A phenylalanine lies among the strands of this binding site, with other aromatic rings and charged side chains around it. It belongs to the target, a DUF6795 domain-containing protein from Pseudoalteromonas, possibly represented here by a single domain. All structures and binding outcomes below came from a predictive model, and none was measured experimentally.

Target sequence: MFGMFKKQQVDLCSKVQGQLFISGHPAKGIRVHRILTYSGEQEFSDSTVTDSEGCFSLPKYSILSRKPNKPFFESFTHQYIYAEFEGNKSLIWFAKHRGKDELDSFAKKLGNIIGDLTDPEVQFEFNSGVSKVKYFANSRCRWDADFDIVEVFED

Starting nanobody: QGQLVESGGGLVQPGGSLRLSCADAGDTLSSRDYAWYRQAPGKERELVARIIIGIFTSYADFVKGRFTISRDNAKSTLYLQMNSLKPEDTAMYYCARDSPDSNRYDYWGQGTRVTVSA

A model of the two together, with the target as the first chain:
Amino acid sequence: MFGMFKKQQVDLCSKVQGQLFISGHPAKGIRVHRILTYSGEQEFSDSTVTDSEGCFSLPKYSILSRKPNKPFFESFTHQYIYAEFEGNKSLIWFAKHRGKDELDSFAKKLGNIIGDLTDPEVQFEFNSGVSKVKYFANSRCRWDADFDIVEVFED
Amino acid sequence: QGQLVESGGGLVQPGGSLRLSCADAGDTLSSRDYAWYRQAPGKERELVARIIIGIFTSYADFVKGRFTISRDNAKSTLYLQMNSLKPEDTAMYYCARDSPDSNRYDYWGQGTRVTVSA
């Protein structure tokens, strides 16, 4: 009973570190937005701007919430990161994070977001590391390992 | 989870317009990413347009400037406005939605046929 009123930390998104390019050149001055939707009910957002080398970061995003105390409540976060490029919104990361706790597999990918805004968006799968279940994400970025492309979205 | 039902297809002359609709009775806030795909006879299915969380729209090059994707959340309906239609736009058009658990388009309608005849 008492624990139903206690706020729990909910990790919506791991720290983001990345580097963006445009046709092989560092993408300086690009605004990068993050939108996090918690369990279809709450939305959170922040943004940053790429430096002269095209690098950017966004902090780990956590909240305090009583919602995980509710019977049968499902914690999940839809994570959207996009860059403003040539009057359009170019997708950097879209994935669905299940649970309230940070996942090492997500943290690994998000800590190394590197890509070229002129490259096509792909959908890829990556390992959960703890189970045989695979996760999926969409991005214009590329990873050296644990990055199995399942679809390419030509623009 | 609801069913996706497309409508609005038909026969149209080159240069004409059609508006396709996709009803999604099972729509929830957790399912915010929709797409239109098309498949011509003997060809692979190809993406036409996407709308993600009402913020991101993207279009295949072959429809750029002619087609507009939109969604009316109050009616749980996805639209594809198709203008300046060409014979090569002839195909079966499908709407698709991602699942709550995955970025994959796991929910598909049965399609609506569009025929653009010279």
């Amino acid at each position: 009973m008492f624990g139903m009123f206690k706020k729990q930390q909910v990790d919506l998104c791991s720290k983001v570190q990345g580097q963006l390019f445009i046709s092989g050149h560092p993408a300086k001055g690009i605004r990068v937005h993050r939108i996090l939707t918690y369990s279809g009910e709450q939305e959170f957002s922040d943004s940053t701007v790429t430096d002269s080398e095209g690098c950017f970061s966004l902090p780990k995003y956590s909240i305090l919430s009583r919602k995980p105390n509710k019977p049968f409540f499902e914690s999940f976060t839809h994570q959207y990161i996009y860059a403003e490029f040539e009057g359009n919104k170019s997708l950097i990361w879209f994935a669905k994070h299940r649970g309230k706790d940070e996942l090492d597999s997500f943290a690994k990918k998000l800590g190394n977001i590197i890509g070229d805004l002129t490259d096509p968006e792909v959908q890829f799968e990556f390992n959960s590391g703890v189970s045989k279940v695979k996760y999926f994400a969409n991005s214009r970025c590329r990873w050296d390992a644990d990055f199995d492309i399942v679809e390419v979205f030509e623009d | 989870q609801g069913q996706l039902v497309e409508s609005g297809g038909g026969l149209v002359q080159p240069g004409g317009s059609l508006r396709l609709s996709c009803a999604d009775a099972g729509d929830t806030l957790s399912s915010r990413d929709y797409a239109w795909y098309r498949q011509a006879p003997g060809k692979e299915r190809e993406l036409v347009a996407r709308i993600i969380i009402g913020i991101f729209t993207s279009y295949a090059d072959f429809v750029k400037g002619r087609f507009t994707i939109s969604r009316d959340n109050a009616k749980s309906t996805l639209y594809l406005q198709m203008n300046s239609l060409k014979p090569e736009d002839t195909a079966m058009y499908y709407c698709a939605r991602d699942s709550p658990d995955s970025n994959r388009y796991d929910y598909w309608g049965q399609g609506t046929r569009v025929t653009v005849s010279a």

Residues are numbered sequentially along each chain, without an antibody numbering scheme. That phenylalanine, target F94, met the binder's D33 in CDR1 and N103 in CDR3. The starting nanobody served as the first lead, and each candidate was built from and compared with the lead current at the time.

## Candidate 1: L29E

L29E, in CDR1, was computed to be neutral, and the current lead stayed. Leucine had made no stable contact, and glutamate only grazed target G40, suggesting a peripheral position. Binder I53 also lost its contact with target Y80, at no evident cost.

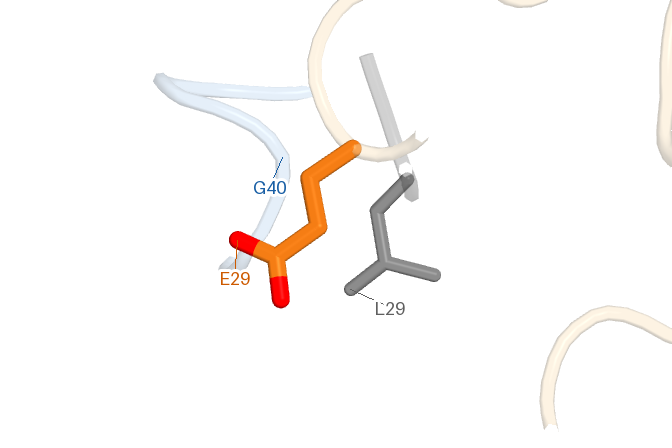
L29E near target G40, with the old side chain gray, the new one orange and the target's residues blue. Only one of the repeated predictions is pictured each time, with dashes for its possible hydrogen bonds; only those that persist from model to model count as bonds in the text.

## Candidate 2: R50N

The CDR2 replacement R50N was computed to be strongly unfavorable and was dropped. Arginine had formed a salt bridge with target E121 and rested against target F153; with asparagine, the binder could not be placed reliably. A short, neutral amide probably could supply neither the charge nor the reach.

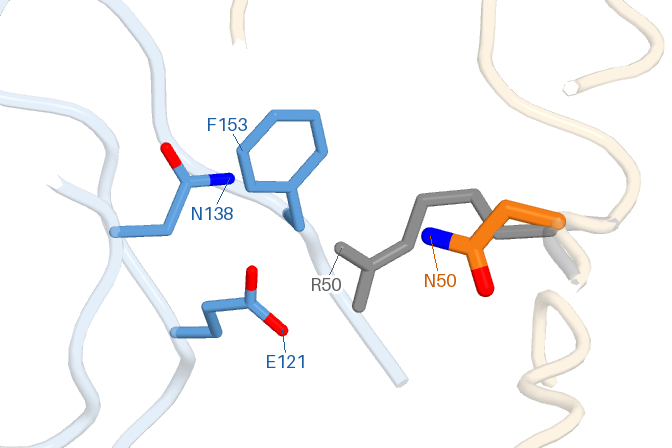
R50N laid onto the earlier pose, with target E121, N138 and F153.

## Candidate 3: R104Y

In CDR3, R104Y was computed to be unfavorable and was not kept. Tyrosine lay against target F136 as arginine had, but the binder shifted. Despite new contacts elsewhere, binder D101 lost its salt bridge to target R98, and binder N103 its hydrogen bond to the target F94 backbone, which may explain the cost.

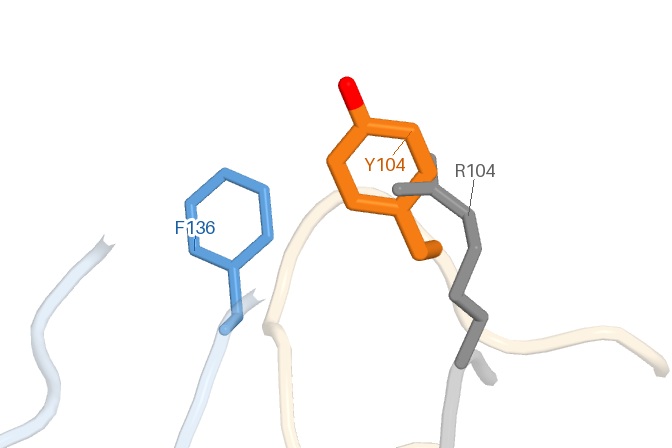
R104Y beside target F136, with the old binder laid onto the new pose.

## Candidate 4: R50S, I55L, P100M

Together, R50S and I55L in CDR2 and P100M in CDR3 were computed to be strongly unfavorable. No dependable pose emerged, and the set was discarded. Binder I55 and P100 had touched the target only lightly, so losing the bridge to target E121 was a plausible cause, though not an isolated one.

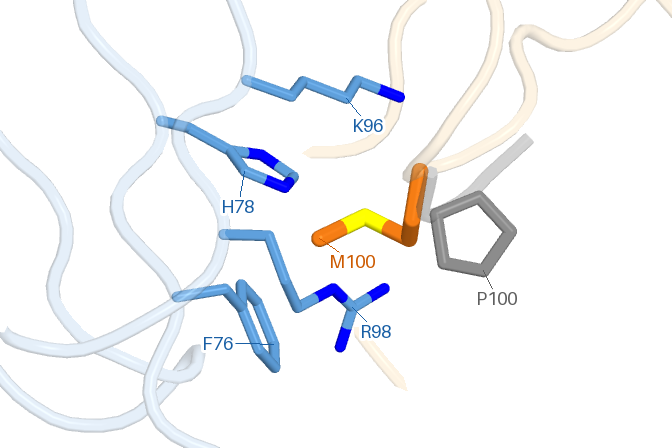
P100M laid onto the earlier pose, with target F76, H78, K96 and R98.

## Candidate 5: D33F

D33F, in CDR1, was computed to be unfavorable, leaving the current lead in place. Both side chains pressed against target F94, so the contacts did not explain the difference. Offering one aromatic ring to another apparently failed to compensate for removing the acid.

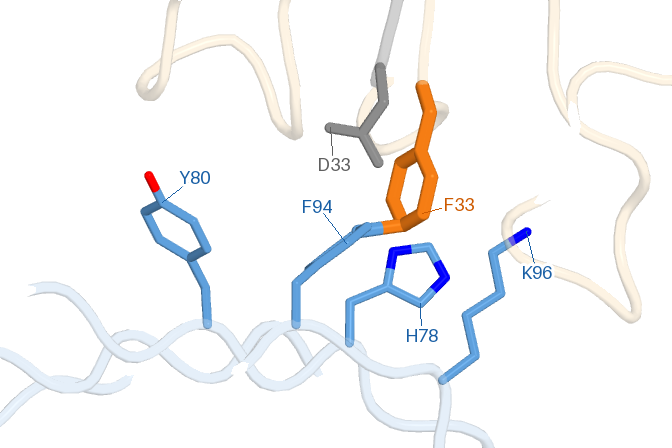
D33F among target H78, Y80, F94 and K96.

## Candidate 6: R32Y, F56L, T57P

Combining R32Y in CDR1 with F56L and T57P in CDR2 was computed to be highly unfavorable, and none was retained. Binder F56 had nestled against target Y80, Y82 and K89, whereas leucine merely brushed K89 in a shifted pose. Binder positions 32 and 57 made no lasting contact before or after. The missing ring may have mattered, but proline could also have distorted the loop.

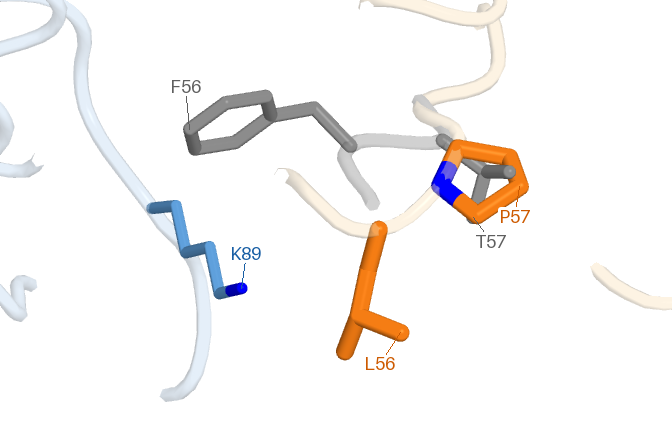
F56L and T57P near target K89, with the old binder laid onto the new pose.

## Candidate 7: R32H, R50K, D101N

One replacement in each CDR, R32H, R50K and D101N, gave a candidate computed to be strongly unfavorable. It had no trustworthy pose and was set aside. Binder R50 and D101 had formed salt bridges with target E121 and R98, respectively. Lysine keeps the charge but lacks arginine's flat guanidinium group, and asparagine is uncharged, so either pairing may have suffered.

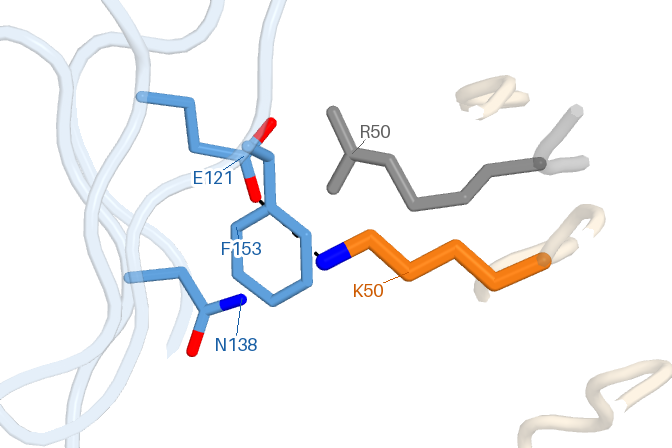
R50K with target E121, N138 and F153.

## Candidate 8: D33V

D33V was computed to be very unfavorable and was rejected. Aspartate had sat against target F94, while valine left the binder's placement uncertain. As with phenylalanine, a hydrophobic side chain seemed a poor substitute for the acid at this CDR1 position.

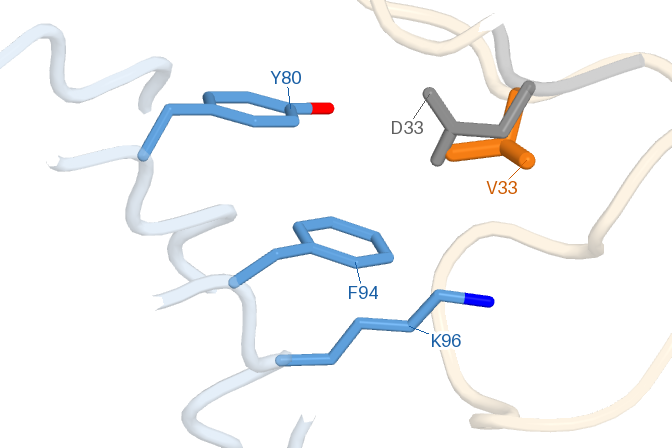
D33V with target Y80, F94 and K96.

## Candidate 9: I55Y, S102Y, R104Y

Three tyrosines, I55Y in CDR2 with S102Y and R104Y in CDR3, were computed to be strongly unfavorable and went no further. Binder S102 had made a backbone hydrogen bond to target K96, and binder R104 had leaned on target F136. No reliable pose remained, perhaps through crowding. R104Y alone had cost less, suggesting that at least one companion added harm.

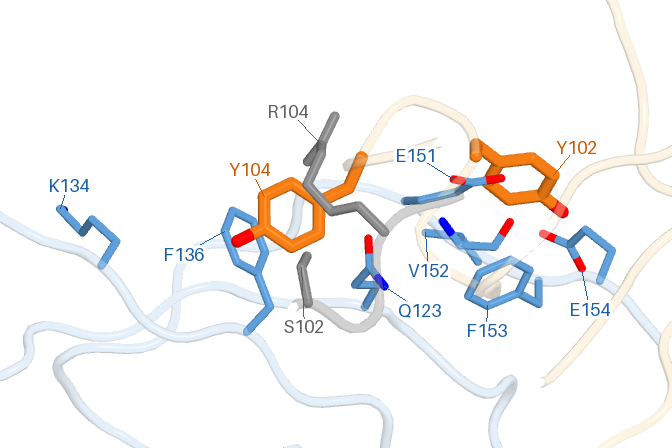
S102Y and R104Y laid onto the earlier pose, with target residues including Q123, F136 and F153.

## Candidate 10: D33E

Lengthening the CDR1 acid through D33E was computed to be favorable, and this candidate became the current lead. Glutamate only skimmed target F94 and N138, and binder I53 left target Y80. However, binder S30 and I55 gained backbone hydrogen bonds to target K96 and K89, respectively, and binder R32 met target H78. The benefit may therefore have come from adjustments around the retained charge.

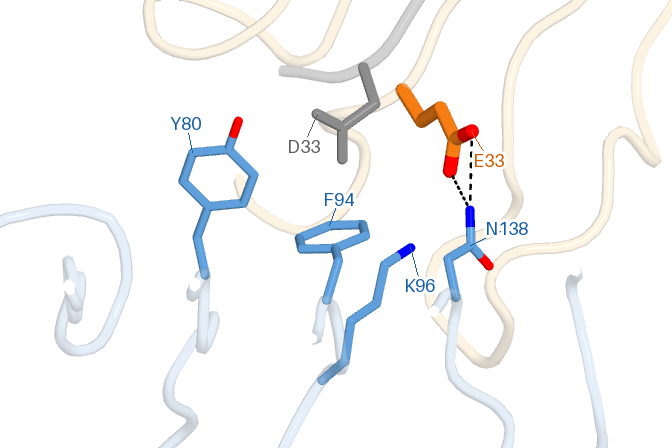
D33E with target Y80, F94, K96 and N138.

## Candidate 11: I53L, D98S, S102T

I53L in CDR2, with D98S and S102T in CDR3, was computed to be favorable, and all three entered the current lead. Leucine settled against target I35 and Y80, a good hydrophobic match where isoleucine had lacked a stable contact. Serine exchanged the salt bridge to target K96 for a hydrogen bond, while threonine loosened contacts with target K96 and F136. Binder P100 gained contact with target F76 and a backbone hydrogen bond to target H78. No single replacement could be credited.

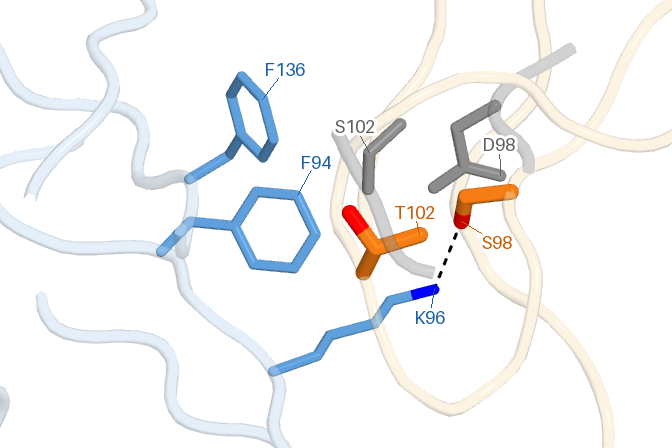
S102T and D98S with target F94, K96 and F136.

## Candidate 12: F56L, Y59K, T102Q

The set of F56L and Y59K in CDR2 and T102Q in CDR3 was computed to be unfavorable and was not adopted. Leucine kept the ring's contacts with target Y82, K89 and L91, while binder K59 and Q102 made backbone hydrogen bonds to target E154 and K96, respectively. Binder R50 came away from target F153, however, which perhaps outweighed the added contacts.

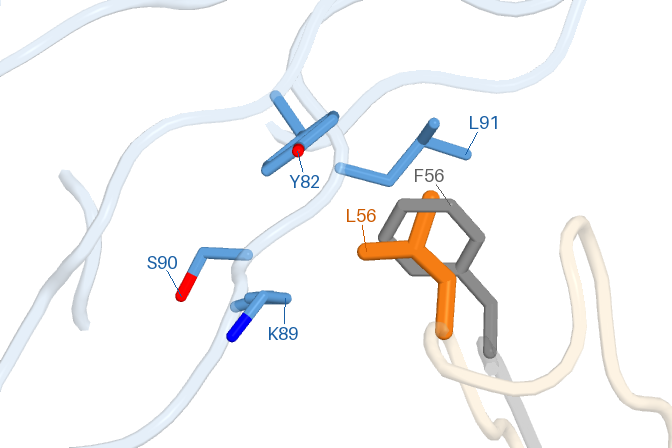
F56L with target Y82, K89, S90 and L91.

## Candidate 13: E33D

E33D, restoring the original CDR1 residue, was computed to be favorable and was carried forward. By now glutamate had a hydrogen bond to target Y80, packing against target F94 and K96, and a salt bridge to K96. Aspartate kept only the F94 contact and the bridge, so contacts alone did not explain the gain. The preferred length of the acid apparently depended on the replacements adopted in between.

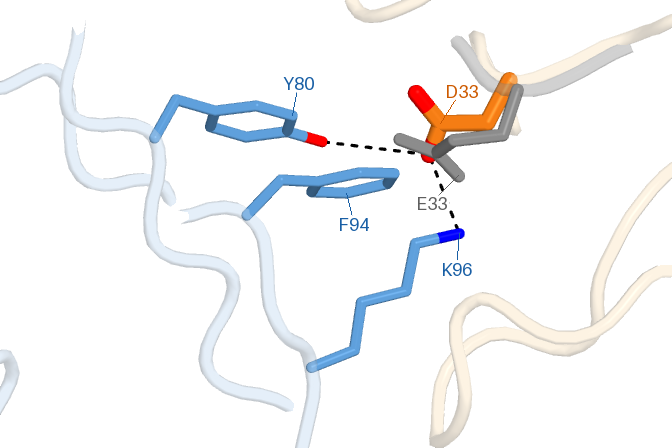
E33D with target Y80, F94 and K96.

## Candidate 14: L53H

In CDR2, L53H was computed to make essentially no difference, so leucine stayed. Histidine still lay against target Y80 but traded contact with target I35 for a hydrogen bond to target E43. The polar gain seemed to balance the hydrophobic loss.

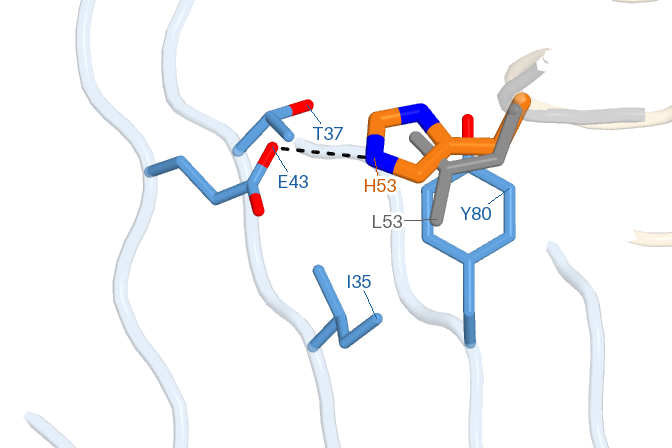
L53H with target I35, T37, E43 and Y80.

## Candidate 15: S98Y

The CDR3 replacement S98Y was computed to be strongly unfavorable and was discarded. Serine had hydrogen-bonded to target K96; tyrosine instead reached target F94 and bonded to target Q123 and N138. The binder moved, and its S99 and P100 lost backbone hydrogen bonds to target K96 and H78. The large ring probably made its contacts by displacing the loop.

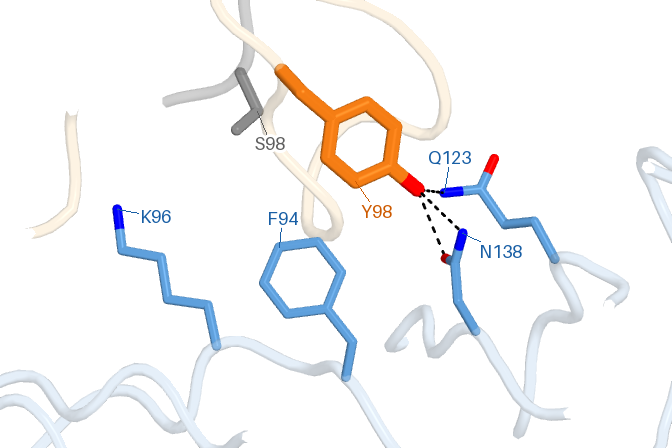
S98Y with target F94, K96, Q123 and N138.

## Candidate 16: R50W, I52Y, S98K

R50W and I52Y in CDR2, joined by S98K in CDR3, were computed to be highly unfavorable. No credible pose was found, and the current lead stood. Possible causes included losing the bridge to target E121, crowding target Y80 and F94 where isoleucine had fitted, and placing a positive charge beside target K96.

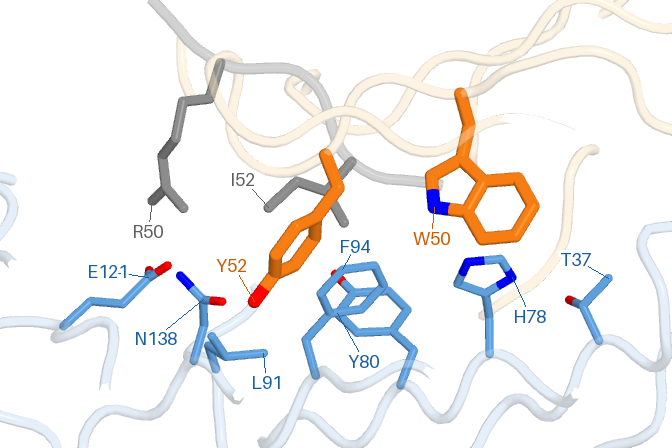
I52Y and R50W with target residues including Y80, F94 and E121.

## Candidate 17: R50S, L53W, Y59F

Three CDR2 replacements, R50S, L53W and Y59F, were computed to be very unfavorable and were dropped. The binder's position was unresolved. Serine could not reproduce the salt bridge to target E121, and tryptophan may have overfilled leucine's place by target I35 and Y80. Binder Y59 had only grazed target E154.

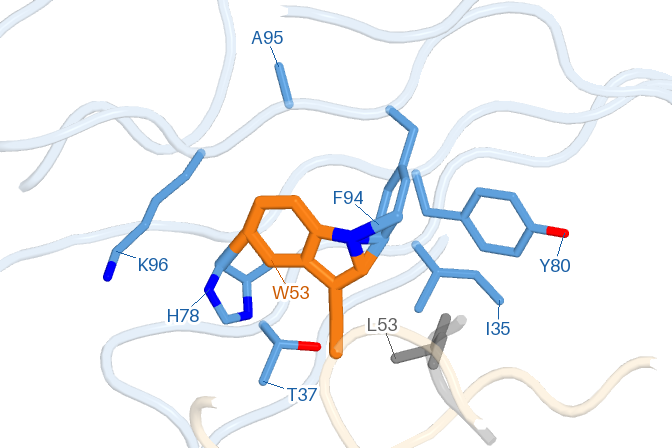
L53W with target residues including I35, H78 and Y80.

## Candidate 18: D33Y

D33Y, in CDR1, was computed to be strongly unfavorable, so aspartate remained. The acid had contacted target F94 and paired with target K96, whereas tyrosine gave no reliable pose. Loss of charge was a likely reason, consistent with the phenylalanine and valine results.

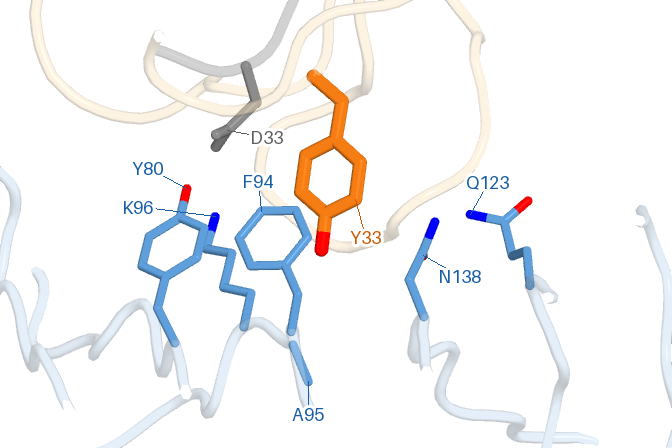
D33Y with target residues including Y80, F94 and K96.

## The resulting design and the target's preferences

Candidate 13 was the best overall and was computed to be far more favorable than the start, with a confidently predicted interface. It differed from the starting nanobody by I53L, D98S and S102T.

Final sequence: QGQLVESGGGLVQPGGSLRLSCADAGDTLSSRDYAWYRQAPGKERELVARIILGIFTSYADFVKGRFTISRDNAKSTLYLQMNSLKPEDTAMYYCARSSPDTNRYDYWGQGTRVTVSA

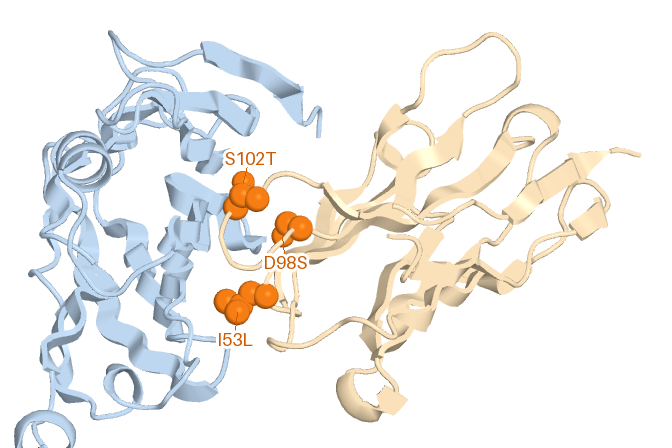
The whole final complex, with the target pale blue, the binder pale orange and side chains that differ from the start as orange spheres.

The predictions favored a binder that matched the site's charges: arginine at 50 against target E121 and F153, and an acid at 33 beside target F94 and K96, preferably aspartate in the final setting. Binder D101 paired with target R98, though it was never changed alone.

They also favored hydrophobic CDR2 side chains: I52 against target Y80 and F94, F56 against target Y82, K89 and L91, and L53 against target I35 and Y80, where histidine served about as well. In CDR3, a small residue at 98 suited the loop's hydrogen bonds to target K96, and arginine was preferred to tyrosine at 104, beside target F136. Binder N103, never varied, linked target F94, Q123, F136 and N138.

The predictions argued against uncharged replacements at binder position 33 and bulk at 98. Every candidate lacking binder R50 or F56 also fared worse, although F56 was only replaced alongside other residues. Extra contacts tended not to pay when they displaced those already holding the loops against the target.